The starting design was a 91-residue helical minibinder that lay with its first two helices against a helix-turn-helix transcriptional regulator from Acinetobacter. All structures and outcomes described here were predicted by a model, not observed in experiments.

Target sequence: MVICKLPILLAERKMRVADLIRGTGINKTTLHKLYNGELTRIDLETIDRICDYLDVQVGDLFVFEKDNKEQSVSK

Starting design: NGYSREYLDFLQDARVEVQGIRNIPPHASKEEARRMVTLIDYQRKSVQREAEYLFDKDGIAERERNRVRRFIRESRAELRRAYRRRALANQ

The predicted pose of the binder on its target:
Amino acid sequence: MVICKLPILLAERKMRVADLIRGTGINKTTLHKLYNGELTRIDLETIDRICDYLDVQVGDLFVFEKDNKEQSVSK
Amino acid sequence: NGYSREYLDFLQDARVEVQGIRNIPPHASKEEARRMVTLIDYQRKSVQREAEYLFDKDGIAERERNRVRRFIRESRAELRRAYRRRALANQ
Repeated sequence: MVICKLPILLAERKMRVADLIRGTGINKTTLHKLYNGELTRIDLETIDRICDYLDVQVGDLFVFEKDNKEQSVSK
Repeated sequence: NGYSREYLDFLQDARVEVQGIRNIPPHASKEEARRMVTLIDYQRKSVQREAEYLFDKDGIAERERNRVRRFIRESRAELRRAYRRRALANQ
């Protein structure tokens, strides 16, 4: 599944979510859902603004992890 | 009993922040699990510090202060224990 590492990136930089909202101008609800792992769709421009502000690559923000083969898998 | 916009915004952000780390997948490496404990400790201190500042600045009633303090403390303690157990189990 796709995992957003935004909480890690913010904590490493000693940033609160409010700092990101203020710095990027991205909609608060969008950033809350992204932080909380509840966002299912995201615009490329939103990714651009986050990556530019935090000085990271897309691969630092998102990672894909396969499910464990030896356990039940939920879709 | 109108709360300031700053205080209401803080409550919305704090709720997301103290709960959001729980959505990180269970397959985190031993090192990632240790980093989560460190992040939870930092986040607790940061959120708690801002809460106390806003309580004083906005004159928040003691009952509301205690409700927020409890929420922060309980949410983080649960996450911290979960990730610590996980770090040990993945040795």

Binder helix 1 ran past target K28, H32, Y35 and N36, while helix 2 covered target I8, A11, E12 and K14. Both reached target R16, which formed salt bridges with binder E17 and E50. Each variant was made from the incumbent, the best design up to that point, and all changes were to the binder.

Carrying E17M/Q19S, the binder formed a far weaker predicted interaction than the incumbent. E17 had paired with target R16 and hydrogen-bonded to the backbone of target V17, while Q19 only grazed target N36. The variant could not be placed reliably, but uncharged methionine cannot form a salt bridge, a plausible reason for the drop.

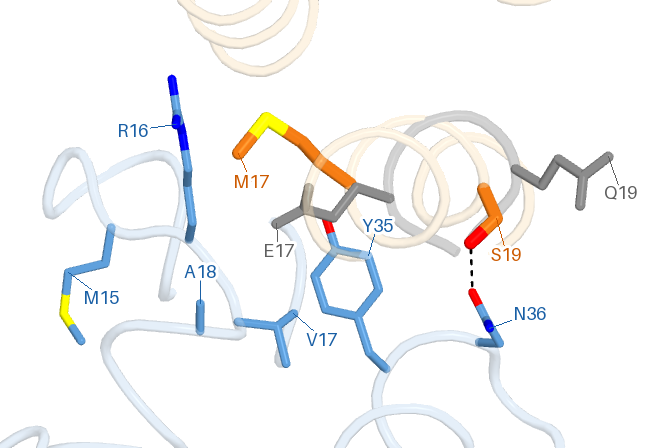
E17M/Q19S near target R16, V17 and N36, with old side chains gray, new ones orange and target residues blue. In every panel, a dashed line is a polar contact in that particular model; the text follows the consensus of the predictions, so the two can differ.

By the model's reckoning, E17L/G20S was a far weaker binder than the incumbent. Leucine also removed the carboxylate facing target R16, and serine added a side chain where G20 had skimmed target Y35 and N36. With no dependable structure, lost charge and possible crowding could not be told apart.

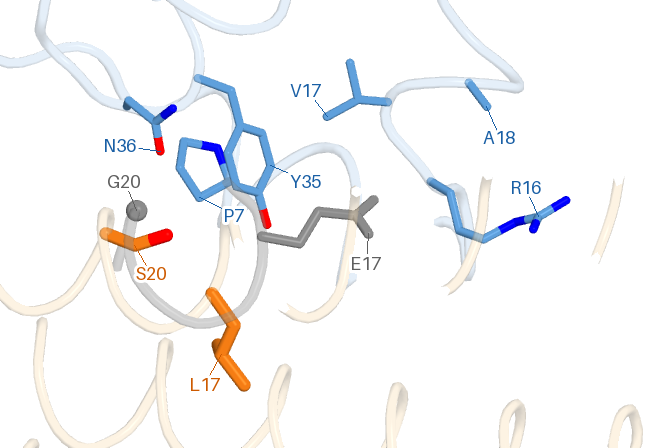
E17L/G20S beside target R16, V17, Y35 and N36.

Set against the incumbent, Q43M/D58E was about equal in predicted binding. On helix 2, Q43 had brushed target Y35, whereas methionine rested against target A11. Position 58 made no lasting contact in either form, and the new nonpolar contact brought no evident benefit.

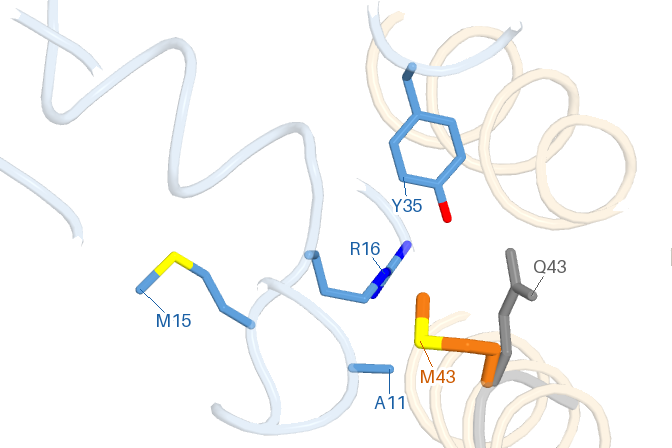
Q43M among target A11, M15, R16 and Y35.

Predicted affinity for F10M/Y42A was reduced. F10 on helix 1 had hardly reached target R16, but Y42 on helix 2 had lain against target K14. An aromatic ring can cover the hydrocarbon stem of a lysine as alanine cannot, which may explain the loss, although the variant's placement was uncertain.

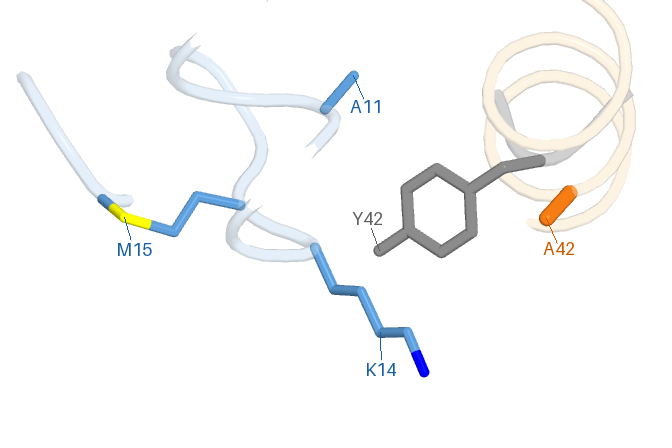
Y42A next to target A11, K14 and M15.

With L39Y/E50K, the modelled interaction was weaker than the incumbent's. L39 had sat against target A11, and E50 had paired with target R16. No trustworthy complex emerged. Tyrosine may have been too bulky for the site, or lysine may have been repelled by the arginine.

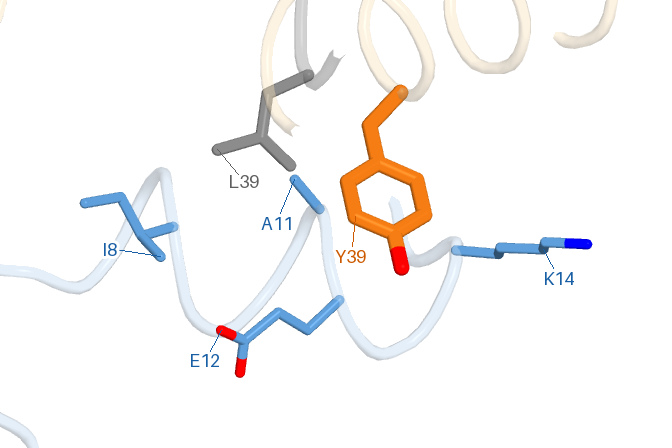
L39Y facing target I8, A11, E12 and K14.

The model rated F10D/A14R a far weaker binder than the incumbent. F10 had only a glancing contact with target R16, A14 had no steady partner, and the variant's position was unresolved. The contacts did not explain so large a loss.

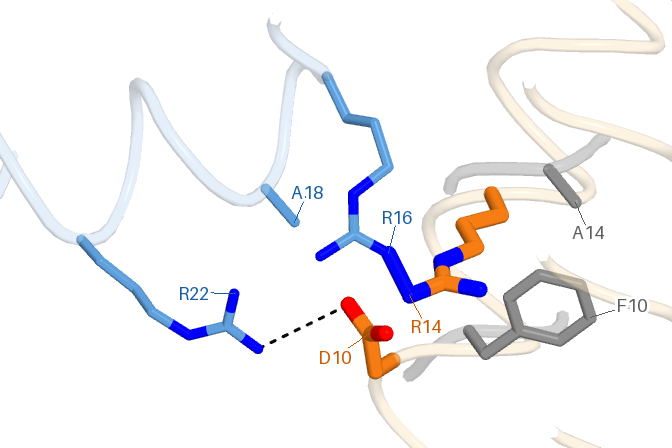
F10D/A14R near target R16, A18 and R22.

Compared with the incumbent, D13E/V47L showed essentially the same computed binding. Glutamate kept the hydrogen bond from position 13 to target H32 and leaned on that histidine instead of target V17. Leucine, like valine, lay against target R16. Binder I24 gained contact with target P7, while binder E17 lost its hydrogen bond and packing with target V17. The starting design remained the incumbent.

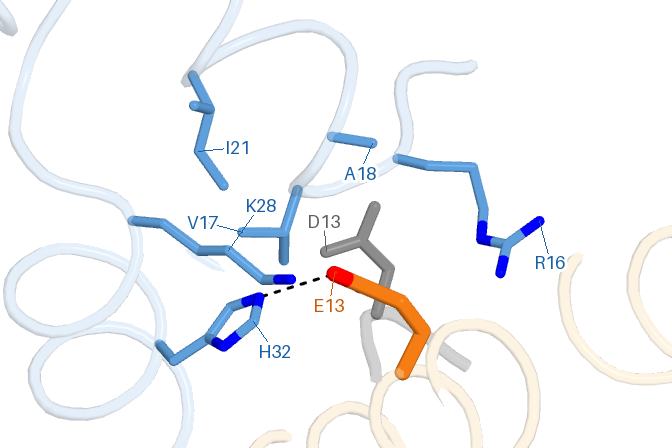
D13E with target V17, K28 and H32.

For E17D/K57R, predicted affinity was compromised. K57 had no lasting contact, so the likelier cause was shortening E17, since aspartate keeps the charge but may not reach target R16 as well. The modelled complex was too uncertain to confirm this.

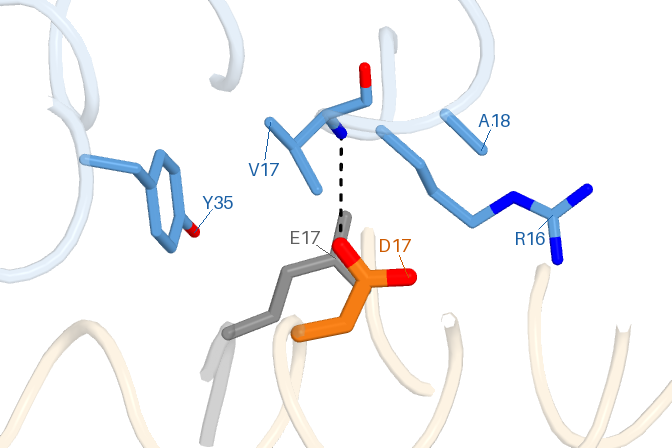
E17D beside target R16, V17, A18 and Y35.

Carrying Q12P/M36L, the binder was expected to hold the target more weakly than the incumbent. Q12 had hydrogen-bonded to target K28, and M36 had covered target I8. Proline cannot supply that bond and tends to disrupt helices, while leucine is less flexible than methionine. Either could have contributed, and no reliable structure was obtained.

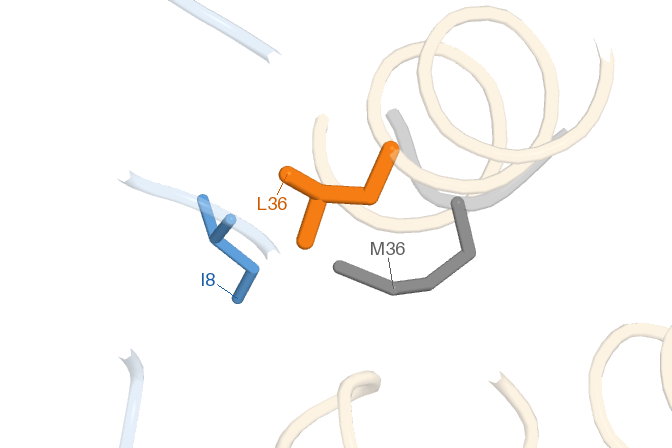
M36L next to target I8.

By the model's estimate, E62G/R76Y was a far stronger binder than the incumbent, and it took over that role. Both positions lay in helix 3, without steady target contact before or after. The binder shifted, however, bringing its Q12 against target H32, I24 against target P7 and H27 against target I3. The gain was presumably indirect, through the seating of the helices, and could not be assigned to either change alone.

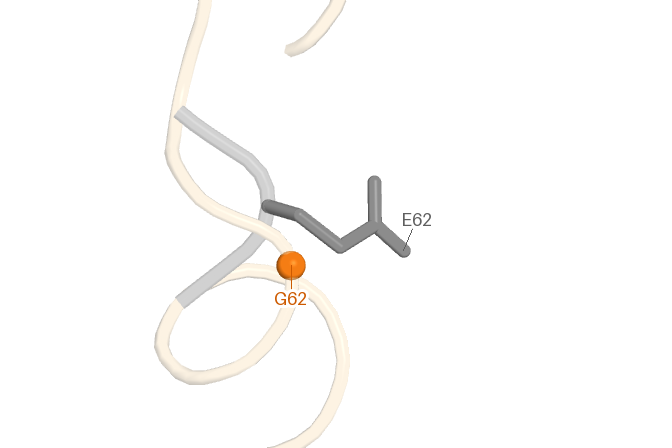
E62G, with no target residue close enough to be drawn.

Set against the new incumbent, E17D/V47L was far inferior in predicted binding. Aspartate still touched target R16 and hydrogen-bonded to the backbone of target V17, and a backbone hydrogen bond to target Y35 appeared. It lost the salt bridge, however, and the packing on target V17 and Y35. Position 47 stayed against target R16. Binder D13 traded target V17 for a salt bridge with target K28, and binder E32 left target I8. Since V47L had been tolerated in an earlier pairing, the shorter acid was the probable cause.

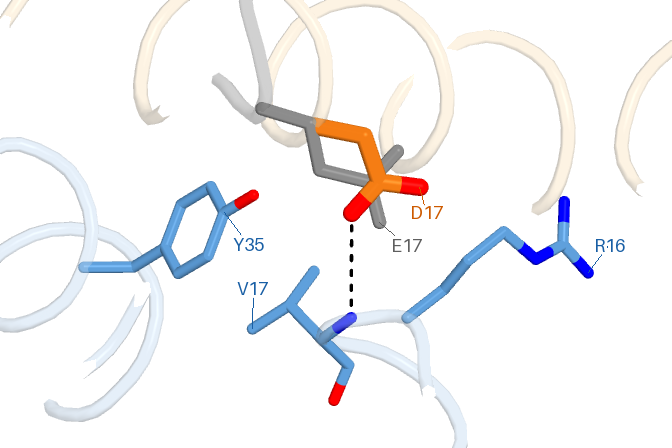
E17D facing target R16, V17 and Y35.

Computed affinity for E17T/S29Y fell sharply. Threonine touched target R16 and made a backbone hydrogen bond to target Y35, but the salt bridge and the bond to target V17 were gone. Binder D13 moved from target V17 and H32 to target R16 and A18. The loop tyrosine gained contact with target K5 and I8, while binder I24 lost its hold on the latter. The new contacts apparently could not make up for the glutamate.

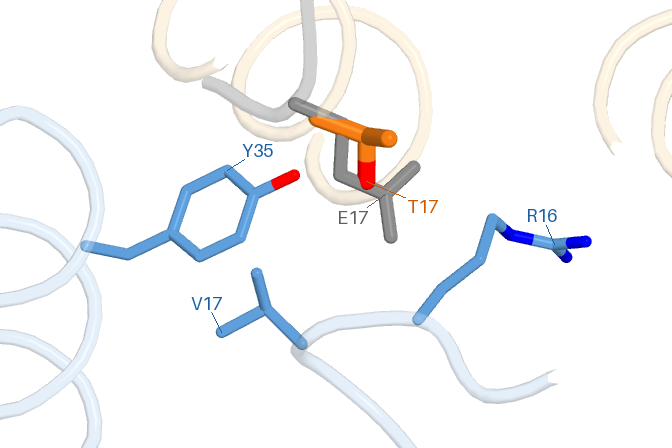
E17T near target R16, V17 and Y35.

With I24N/Y83E, the predicted interaction was far weaker than the incumbent's. I24 had covered the nonpolar patch of target P7 and I8, whereas asparagine reached only the proline. Binder Q43 also came away from target R16. Position 83 in helix 3 had no steady contact either way, so poorer hydrophobic cover was the simplest explanation, though an indirect effect remained possible.

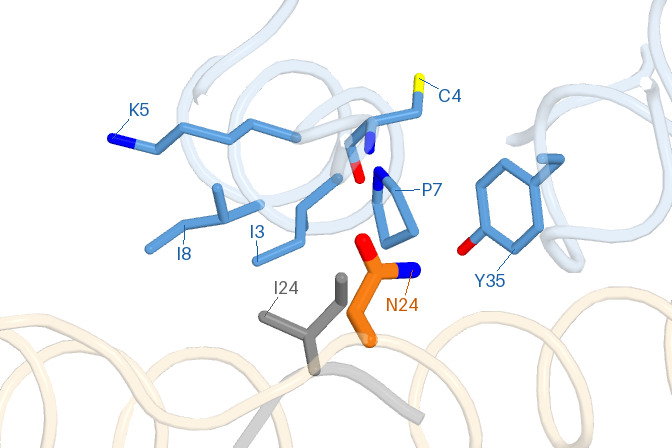
I24N among target I3, P7, I8 and Y35.

The model judged Y42E/A82S a much weaker binder than the incumbent. Despite its complementary charge, glutamate scarcely met target K14, where tyrosine had packed. Position 82 stayed off the interface, binder M36 lost target A11, and binder P25 gained target I3. This suggested that the ring's surface mattered more here than an opposite charge.

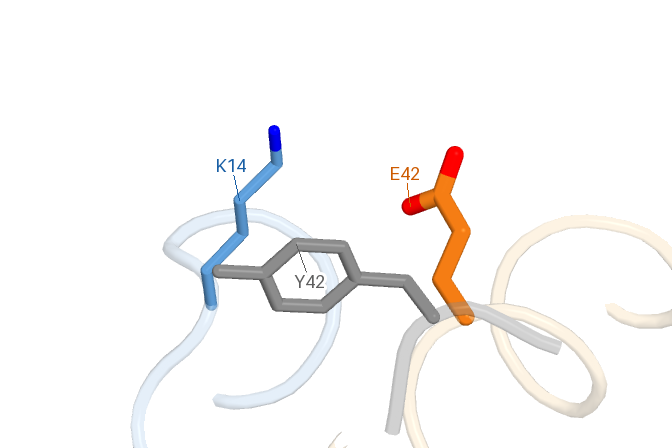
Y42E beside target K14.

Against the incumbent, D13N/Y42D was inferior in modelled binding. Asparagine preserved the contacts with target V17 and H32, and D42 formed a salt bridge with target K14. Binder P25 gained target I3, but binder H27, M36 and Q43 lost target I3, A11 and R16, respectively. Even a formed ion pair seemed a poor substitute for the ring, although the lost charge at position 13 may also have counted.

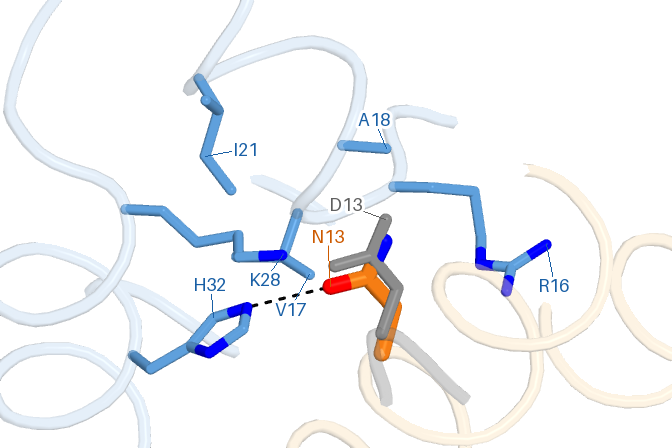
D13N with target V17, K28 and H32.

Predicted affinity for I21N/S46T was improved, and this variant became the incumbent. On helix 1, I21 had only skimmed target P7 and Y35, whereas asparagine hydrogen-bonded to that tyrosine. Position 46 on helix 2 stayed at the fringe of target R16, and binder Q43 lost contact with the arginine. The new hydrogen bond was the likeliest source of the gain, but neither change was tried alone.

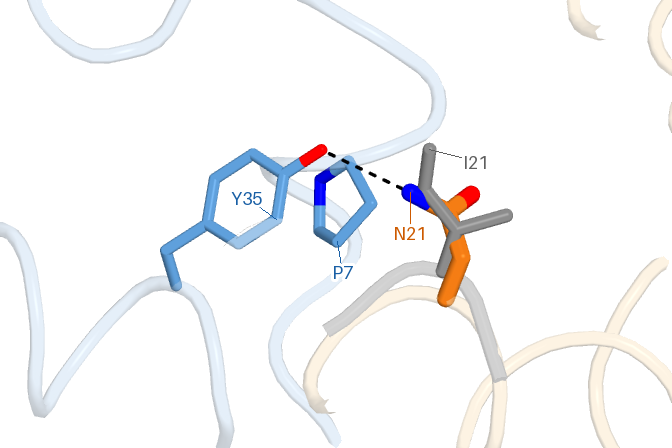
I21N next to target P7 and Y35.

Carrying D13S/L39V, the binder formed a weaker computed interaction than the incumbent. The small serine lost both the hydrogen bond to target H32 and the packing against target V17. Valine retained leucine's contacts with target A11 and E12, which pointed to position 13 as the more probable cause.

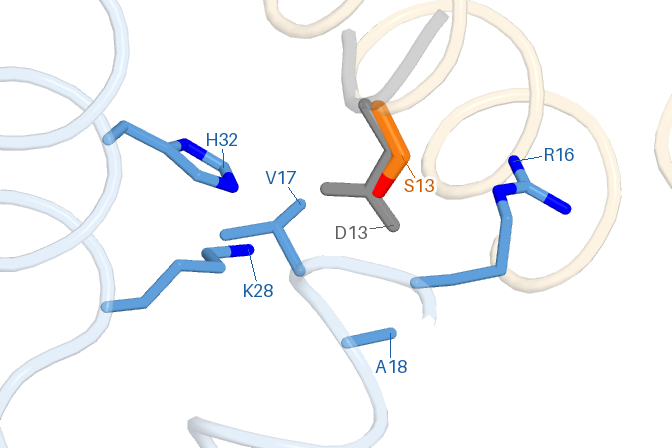
D13S near target R16, V17 and H32.

The best design overall carried I21N/S46T/E62G/R76Y. It was predicted to bind far better than the start, and its interface was modelled with confidence.

Final design: NGYSREYLDFLQDARVEVQGNRNIPPHASKEEARRMVTLIDYQRKTVQREAEYLFDKDGIAGRERNRVRRFIRESYAELRRAYRRRALANQ

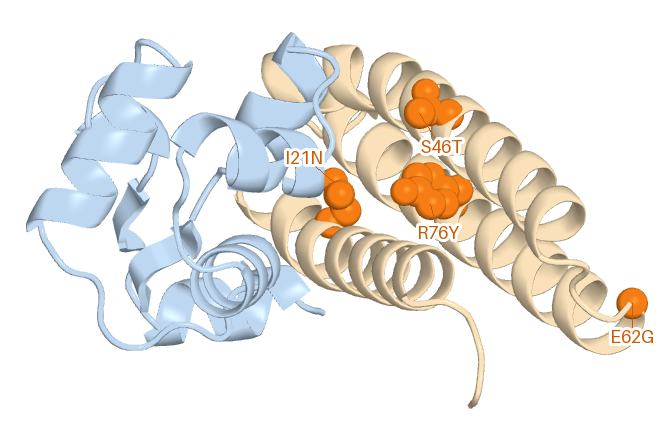
The whole final complex, with the target pale blue, the binder pale orange and the side chains that differ from the start as orange spheres.

The predictions favored acidic side chains around target R16, above all glutamate at binder position 17, supported by E50. Both length and charge appeared to matter at 17, since every variant with methionine, leucine, threonine or aspartate there lost ground. Along helix 1, the preferred design paired D9 and Q12 with target K28, laid V16 against target H32 and Y35, and offered hydrogen bonds from an acid at 13 to target H32 and from N21 to target Y35.

They also favored nonpolar cover from binder I24, M36 and L39 over target P7, I8 and A11, and an aromatic ring at 42 against target K14. Binder E32 and R35 added salt bridges to target K5 and E12. Changes to avoid, with the caution that each was tried alongside another, included a small or acidic residue at 42, a polar one at 24, serine at 13, lysine at 50 and proline at 12. G62 and Y76 were worth keeping as a pair, since they brought a large predicted gain from outside the interface.